# Antibody replacements against ribosomal protein mL53

The target is large ribosomal subunit protein mL53 from Dictyostelium: MREKLNLLAKLKSVVYKFDPLNPNTRSIRSFIPLTTCKRSRQLAPECSISFDLGPQNTSPVIDIKFVNGTEKSIKTDTLELMSIVESIELLKKSIRIEEIEKMKTTETTLQDILQPVNKKKDTGAKANR

The starting antibody Fv, numbered sequentially along each chain, is: VH: EVQLVESGGGLVQPGGSLRLSCAASEFSVKNAEMSWVRQAPGKGLEWVSVIDEDGNTYYADSVKGRFTISRDNSKNTLYLQMNSLRAEDTGVYYCARDFMRKMLYWGQGTLVTVSS VL: DIQMTQSPSSLSASVGDRVTITCQASQDIDLNLNWYQQKPGKAPKLLIFDANFMLTGVPSRFSASGSGTDFTFTISSLQPEDIATYYCHQSYSDVQTFGQGTRLEIK

Backbone model:
């Protein structure tokens, strides 16, 4: 399933923070290749990826910034690989729903300002940004 | 404060043997991916050997059959057994702790001189 | 074994110059190309891995790019502390290899 996913979609940046010598990093180490492979980099060249490695990072964390400015941190030391994937994809879905709701509000406001001669209801909400 | 401290370097005659040690601190060598890299005086880096997390070992062609990488978990130490030494084996030998097949943490090196 | 051809072998440049070092692999290594810096009398230091991933703490004037067989390393504005020998390294194969190195000096 990972070969069909674009995990970097809707992400602006990813920072991997962990101690590479700590055994509690198995899940974050398994997740990293899903985002750093050639296909993921080609599909999302605008998403920056960086690594903060050292003993100061006693708990392995993925810091994510979404394109809408939302920031989330995922502690991975007790998560399995698929739980990390599911957490990110659920947040993307939540952000898409929020964007659709804002488009409906903005669309109504624009209609009131423009006062169209031929009254058409523009209910065609646009797909994901 | 990861520290890797190499020892066991010195002067040895061609055809002789030497065992290098790399004492690790702040991490366990058990299931660790670790490497040896050498550098002849005034020359570039040459990758020598790696032992991976599962204990599989790989060697540069120039040393294969003569060198053996191993670790001793009870002493938290990486070894390089070097047999049938040649003049071209002269150099500084670094041990390293790898991250995703890259040498992230390095020791300070130990000098091996193979000379009549 | 995968051979890594690095050029130039040495380079003199002035402070503030843009410096570019190239590395060519004898076969396709995808993105598995890493860059190390070695200062005289010191162990090497990993700067950039898997073509262009920067470790935090590496100055932003350093960058790298490439895939397949052709890779580049760039210092956008050379500083005195950048004097070192730079090595590329492939981690694609179980048998790894370094380039021959590029010695960088200030004019």
């Amino acid at each position: 399933m990972r070969e069909k996913l674009n995990l970097l979609a809707k992400l602006k940046s990813v920072v991997y923070k962990f101690d590479p010598l700590n055994p509690n990093t198995r899940s974050i180490r398994s997740f990293i290749p899903l985002t750093t492979c050639k296909r993921s980099r080609q599909l999302a060249p605008e998403c920056s990826i960086s690594f903060d490695l050292g003993p100061q990072n006693t708990s392995p964390v993925i810091d994510i910034k979404f394109v809408n400015g939302t920031e989330k941190s995922i502690k991975t030391d007790t998560l399995e690989l698929m739980s990390i994937v599911e957490s990110i994809e659920l947040l993307k879905k939540s952000i898409r729903i929020e964007e659709i709701e804002k488009m409906k509000t903005t669309e109504t406001t624009l209609q009131d300002i423009l006062q169209p001669v031929n009254k058409k209801k523009d209910t065609g909400a646009k797909a994901n940004r | 404060e990861v520290q890797l401290v190499e020892s066991g370097g010195g002067l040895v005659q061609p055809g002789g043997s030497l065992r290098l040690s790399c004492a690790a601190s702040e991490f366990s060598v058990k299931n660790a991916e670790m490497s040896w890299v050498r550098q002849a005086p005034g020359k570039g880096l040459e990758w020598v050997s790696v032992i991976d997390e599962d204990g599989n070992t790989y060697y540069a062609d120039s040393v294969k059959g003569r060198f053996t990488i191993s670790r001793d978990n009870s002493k938290n130490t990486l070894y390089l057994q070097m047999n049938s030494l040649r003049a071209e084996d002269t150099g500084v030998y670094y041990c390293a702790r790898d991250f995703m097949r890259k040498m992230l943490y390095w020791g300070q090196g130990t000098l091996v001189t193979v000379s009549s | 074994d995968i051979q890594m051809t690095q050029s130039p072998s040495s380079l003199s440049a002035s402070v503030g110059d843009r410096v570019t070092i190239t590395c060519q692999a004898s076969q396709d290594i995808d993105l598995n190309l890493n860059w190390y810096q070695q200062k005289p009398g010191k162990a090497p230091k990993l700067l950039i891995f898997d073509a262009n991933f920067m470790l935090t703490g590496v100055p932003s004037r350093f960058s790298a790019s490439g895939s397949g067989t052709d890779f580049t390393f760039t210092i956008s504005s050379l500083q005195p502390e950048d004097i070192a020998t730079y090595y590329c390294h492939q981690s694609y194969s179980d048998v790894q290899t370094f380039g021959q190195g590029t010695r960088l000096e200030i004019k």

Every structure and binding outcome here comes from computational prediction, with nothing measured in the laboratory.

## H:R97N and L:F53I

We write H: for the heavy chain and L: for the light, leaving target residues unprefixed. H:R97, in CDR-H3, rests against L21 near the similarly charged R29. L:F53, in CDR-L2, lies against T36, R41, I49 and F51.

The predicted effect is positive, and this mutant becomes the parent, our best design so far. Isoleucine keeps the same partners, while asparagine only grazes L21. A better fit or less charge repulsion could be responsible, but we cannot separate the two.

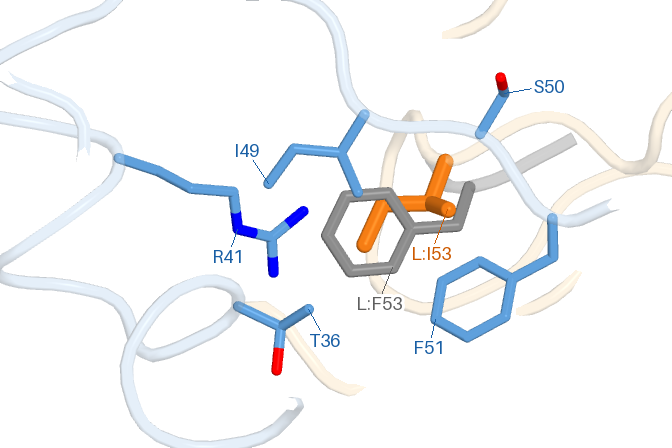
L:F53I beside T36, R41, I49 and F51, with the old side chain gray, the new one orange and target residues blue. Here and below, any dashes link polar atoms that lie close in one sampled model; the text goes by what most predictions agree on, which may be fewer bonds.

## H:D54G and L:M54R

H:D54, in CDR-H2, has no steady target contact. L:M54, in CDR-L2, forms a backbone-to-backbone hydrogen bond with F51 in the parent.

Here the predicted effect is negative, so the parent stays. Glycine makes no steady contact either, and arginine hardly reaches F51. The backbone bond disappears, as does a salt bridge from L:D30 to K38. Arginine may unsettle the loop, though the glycine could also contribute.

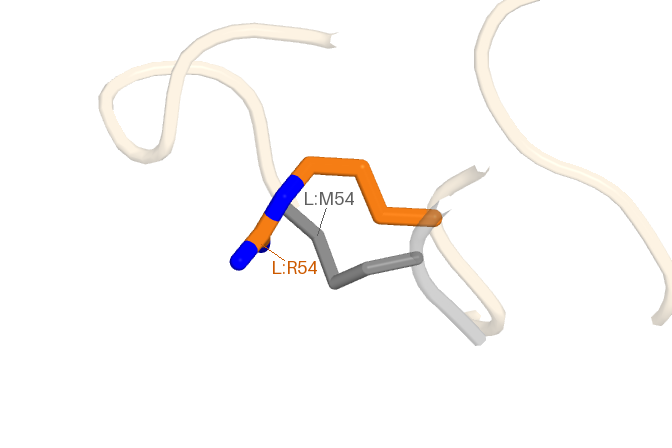
L:M54R, with no target residue close enough to draw.

## H:L104T, L:N52T and L:I53F

H:L104, in CDR-H3, touches L53. In CDR-L2, L:N52 hydrogen-bonds to R41, and L:I53 covers T36, R41, I49 and F51.

We get a strongly negative predicted effect and discard all three. The light-chain positions keep their partners, but H:T104 only brushes P20 and L53. Elsewhere, H:F99 and L:M54 let go of F51, and the K38 salt bridge breaks. That suggests a shifted interface, without identifying the replacement responsible.

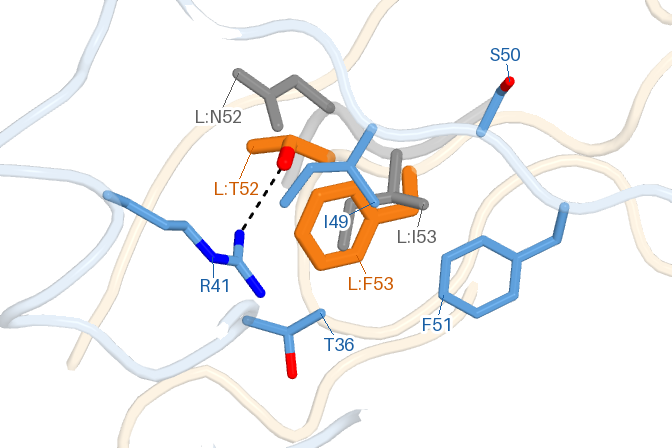
L:I53F and L:N52T near T36, R41, I49 and F51.

## H:F99L, H:Y105I and L:F49T

Now we replace three aromatics. In CDR-H3, H:F99 sits against F18, P20, F51 and L53, and H:Y105 against P20 and L21. The framework residue L:F49 leans on F51.

The predicted effect is strongly negative, and the parent stands. H:L99 touches only F18 and R29, H:I105 keeps just L21, and L:T49 scarcely meets F51. Smaller side chains probably leave this hydrophobic surface poorly covered.

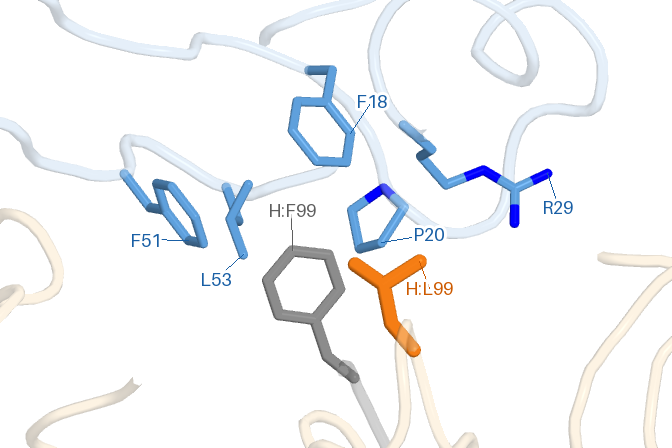
H:F99L with F18, P20, R29, F51 and L53.

## H:V29I and L:I53L

H:V29, in CDR-H1, makes no steady contact, while L:I53 occupies the patch formed by T36, R41, I49 and F51.

This time the predicted effect is essentially neutral, and we keep the parent. H:I29 stays off the target, and leucine reaches everything isoleucine did, although L:L31 loses R41. The patch seems to accept either branched hydrophobic shape.

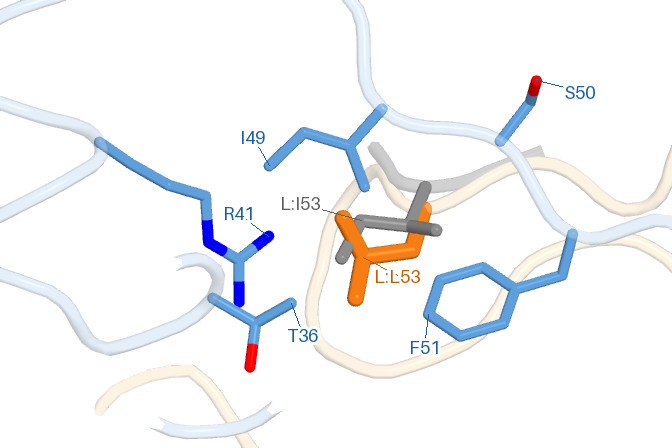
L:I53L among T36, R41, I49 and F51.

## L:L31Y and L:F49E

L:L31, in CDR-L1, lies against the helical residues K38 and R41, and L:F49 contacts F51.

Together they have a strongly negative predicted effect and are dropped. The model cannot place the antibody confidently, so we have no new contacts to read. A charged glutamate beside the F51 ring could be costly, as could a bulky tyrosine against the helix.

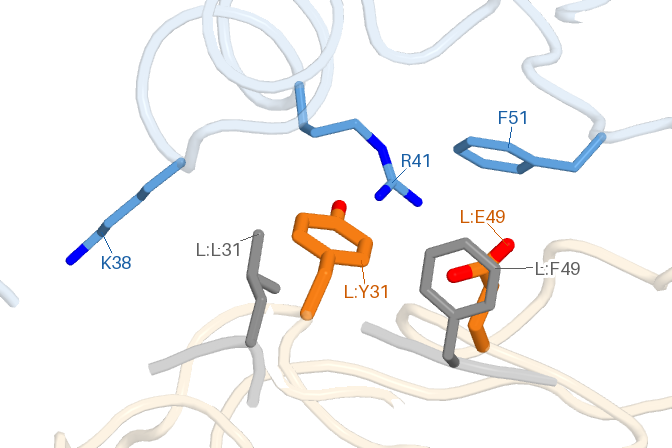
L:L31Y and L:F49E with K38, R41 and F51.

## H:F99L and L:I53F

These replacements now appear together. H:F99 spans F18, P20, F51 and L53, while L:I53 meets T36, R41, I49 and F51.

Again the predicted effect is strongly negative, leaving the parent in place. L:F53 retains its partners, but H:L99 holds only P20, and the K38 salt bridge is lost. Leucine has different neighbors in the two mutants that carry it, so perhaps it cannot settle where the ring does.

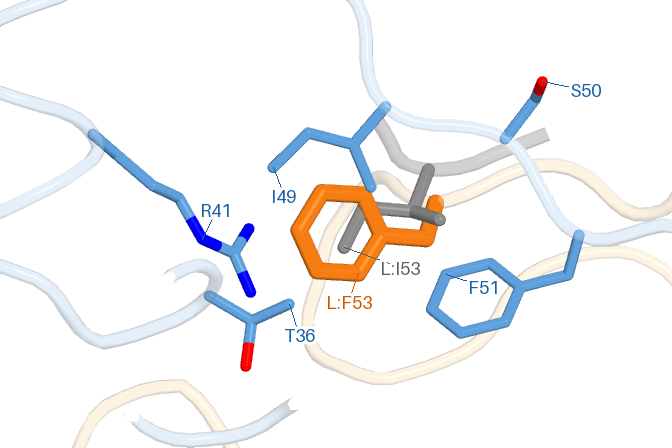
L:I53F next to T36, R41, I49 and F51.

## H:F27I, H:Y105N and L:L31Y

H:F27, in CDR-H1, touches L21 in a target loop, and H:Y105 touches both P20 and L21. L:L31 rests on K38 and R41.

For this mutant the predicted effect is strongly negative, and nothing carries forward. No reliable binding arrangement emerges. Removing two rings from around L21 is a plausible cause. L:L31Y has also appeared in two such mutants now, though never alone.

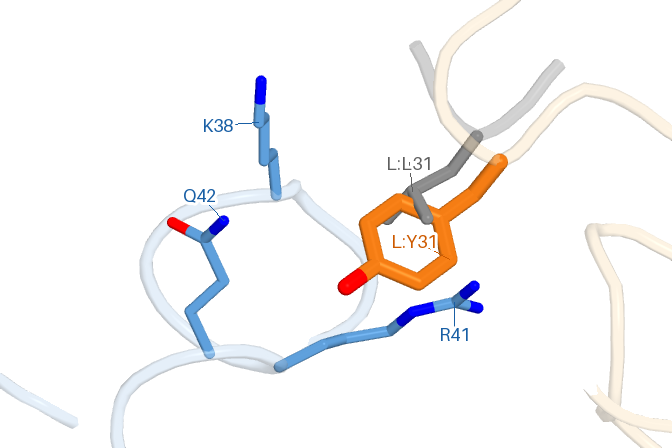
L:L31Y near K38, R41 and Q42.

## H:L104R and L:I53Q

Both old side chains are hydrophobic: H:L104 contacts L53, and L:I53 contacts T36, R41, I49 and F51.

The parent remains, because the predicted effect is strongly negative. The antibody's position becomes uncertain. We can infer that a charge near L53, or a polar amide against I49 and F51, may give up water without good partners in return.

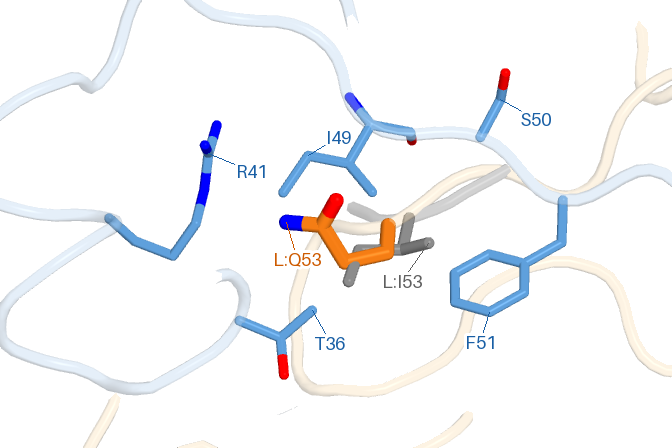
L:I53Q with T36, R41, I49 and F51.

## H:F99N and L:T56A

H:F99 covers F18, P20, F51 and L53. L:T56, in CDR-L2, touches D52 and hydrogen-bonds to the F51 backbone through both its own backbone and its side chain.

A strongly negative predicted effect rules this pair out. The modelled complex is too uncertain to interpret. Chemically, asparagine lacks the ring's nonpolar surface and alanine lacks threonine's hydroxyl, and either loss could matter.

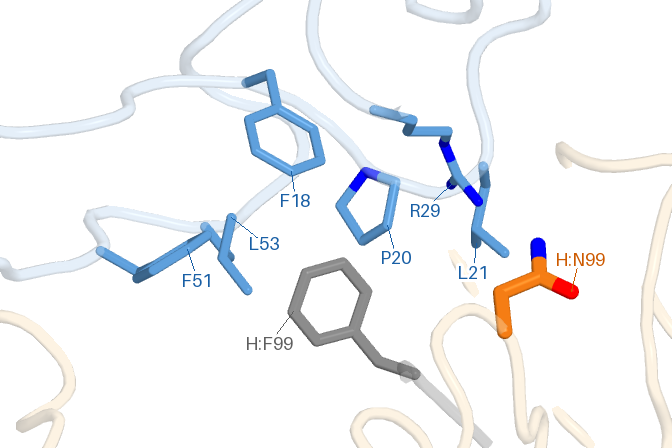
H:F99N amid F18, P20, F51 and L53.

## L:A51V and L:M54F

Both replacements fall in CDR-L2. L:A51 has no steady contact, and L:M54 pairs its backbone with F51.

The predicted effect is positive, giving us a new parent with both. Valine still makes no steady contact, and phenylalanine preserves the backbone bond, so the contacts do not explain the gain. Larger hydrophobic side chains might brace the loop against the target strand.

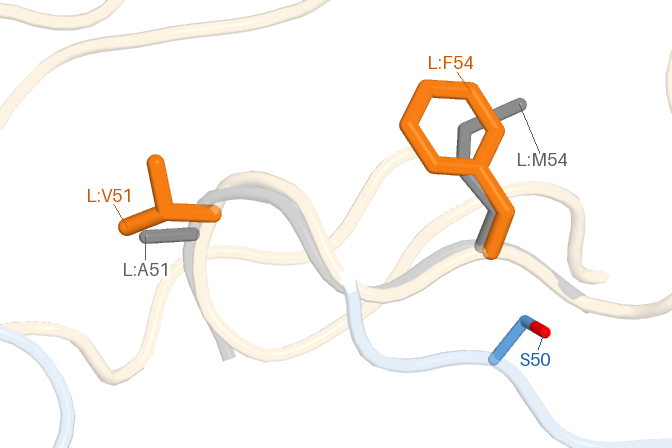
L:M54F and L:A51V near S50.

## H:N97R, L:S91D and L:Q96R

H:N97 only grazes L21. L:S91 and L:Q96, both in CDR-L3, have no steady target partners.

Overall, the predicted effect is about neutral, so we retain the parent. The restored arginine packs against L21, and H:F99 gains R29, while L:L31 loses R41. The new CDR-L3 charges stay off the target. Gains and losses may simply cancel.

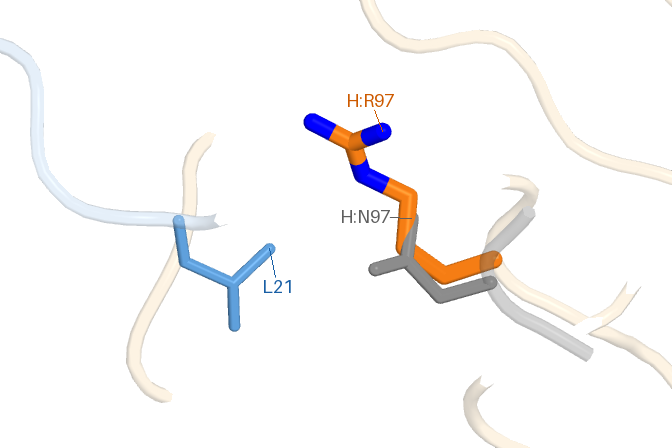
H:N97R beside L21.

## H:N97R, H:M103P and L:N32H

We again replace H:N97, with its faint touch on L21. H:M103 in CDR-H3 and L:N32 in CDR-L1 make no steady contacts.

This combination has a positive predicted effect and becomes the parent. Arginine packs against L21 despite nearby R29, while proline and histidine remain off the target. H:L104 loses L53, and L:L31 loses R41, so contacts offer little explanation. Proline could stiffen CDR-H3, but no replacement is isolated here.

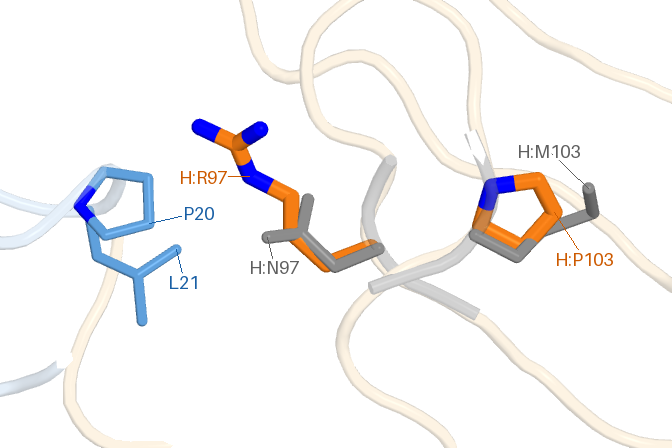
H:N97R and H:M103P near P20 and L21.

## H:F99M and L:D30V

H:F99 still contacts F18, P20, F51 and L53, and L:D30, in CDR-L1, forms the salt bridge with K38.

The predicted effect is strongly negative, and neither is kept. Methionine reaches only L53, while valine touches K38 without pairing with its charge. Both the lost aromatic packing and the lost ion pair are likely costs.

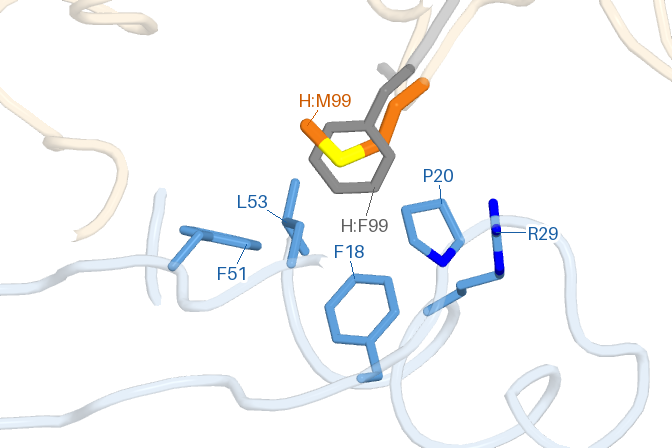
H:F99M with F18, P20, F51 and L53.

## What the predictions favor

The best design carries H:M103P, L:N32H, L:A51V, L:F53I and L:M54F, with H:R97 restored. It has a confidently modelled interface and is predicted to be far better than the start.

Its sequence is: VH: EVQLVESGGGLVQPGGSLRLSCAASEFSVKNAEMSWVRQAPGKGLEWVSVIDEDGNTYYADSVKGRFTISRDNSKNTLYLQMNSLRAEDTGVYYCARDFMRKPLYWGQGTLVTVSS VL: DIQMTQSPSSLSASVGDRVTITCQASQDIDLHLNWYQQKPGKAPKLLIFDVNIFLTGVPSRFSASGSGTDFTFTISSLQPEDIATYYCHQSYSDVQTFGQGTRLEIK

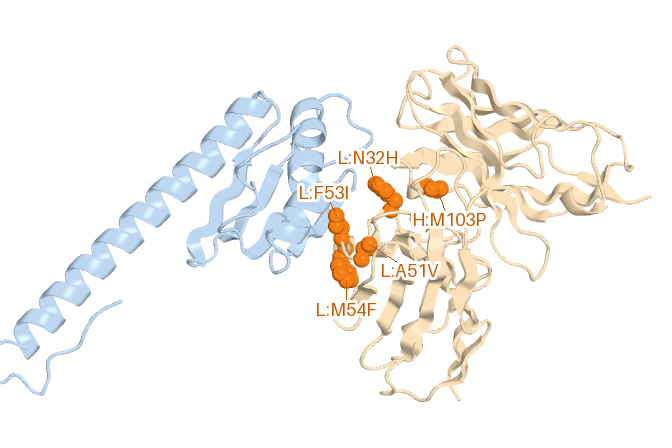
The whole final complex, with the target pale blue, the binder pale orange and side chains that differ from the start as orange spheres.

Because replacements came in groups, our advice rests on recurring patterns. The predictions favor aromatic cover on the hydrophobic surface: H:F99 across F18, P20, F51 and L53, L:F49 against F51, and H:F27 and H:Y105 around L21. Every mutant that replaced H:F99 fared far worse.

They also favor a CDR-L2 that pairs with the target strand. In the best design, the L:F54 backbone bonds to I49 and F51, and L:T56 adds backbone and hydroxyl bonds to F51. Between the helix and strand, position L:53 suits a branched hydrophobic residue, isoleucine or leucine.

The basic helical residues take polar partners, with L:D30 pairing with K38, and L:N52 and the L:D50 backbone bonding to R41. Arginine at H:97 is tolerated despite R29.

The predictions argue against shrinking the aromatic anchors, placing polar or charged side chains at L:49, L:53, L:54 or H:104, and, more tentatively, putting tyrosine at L:31.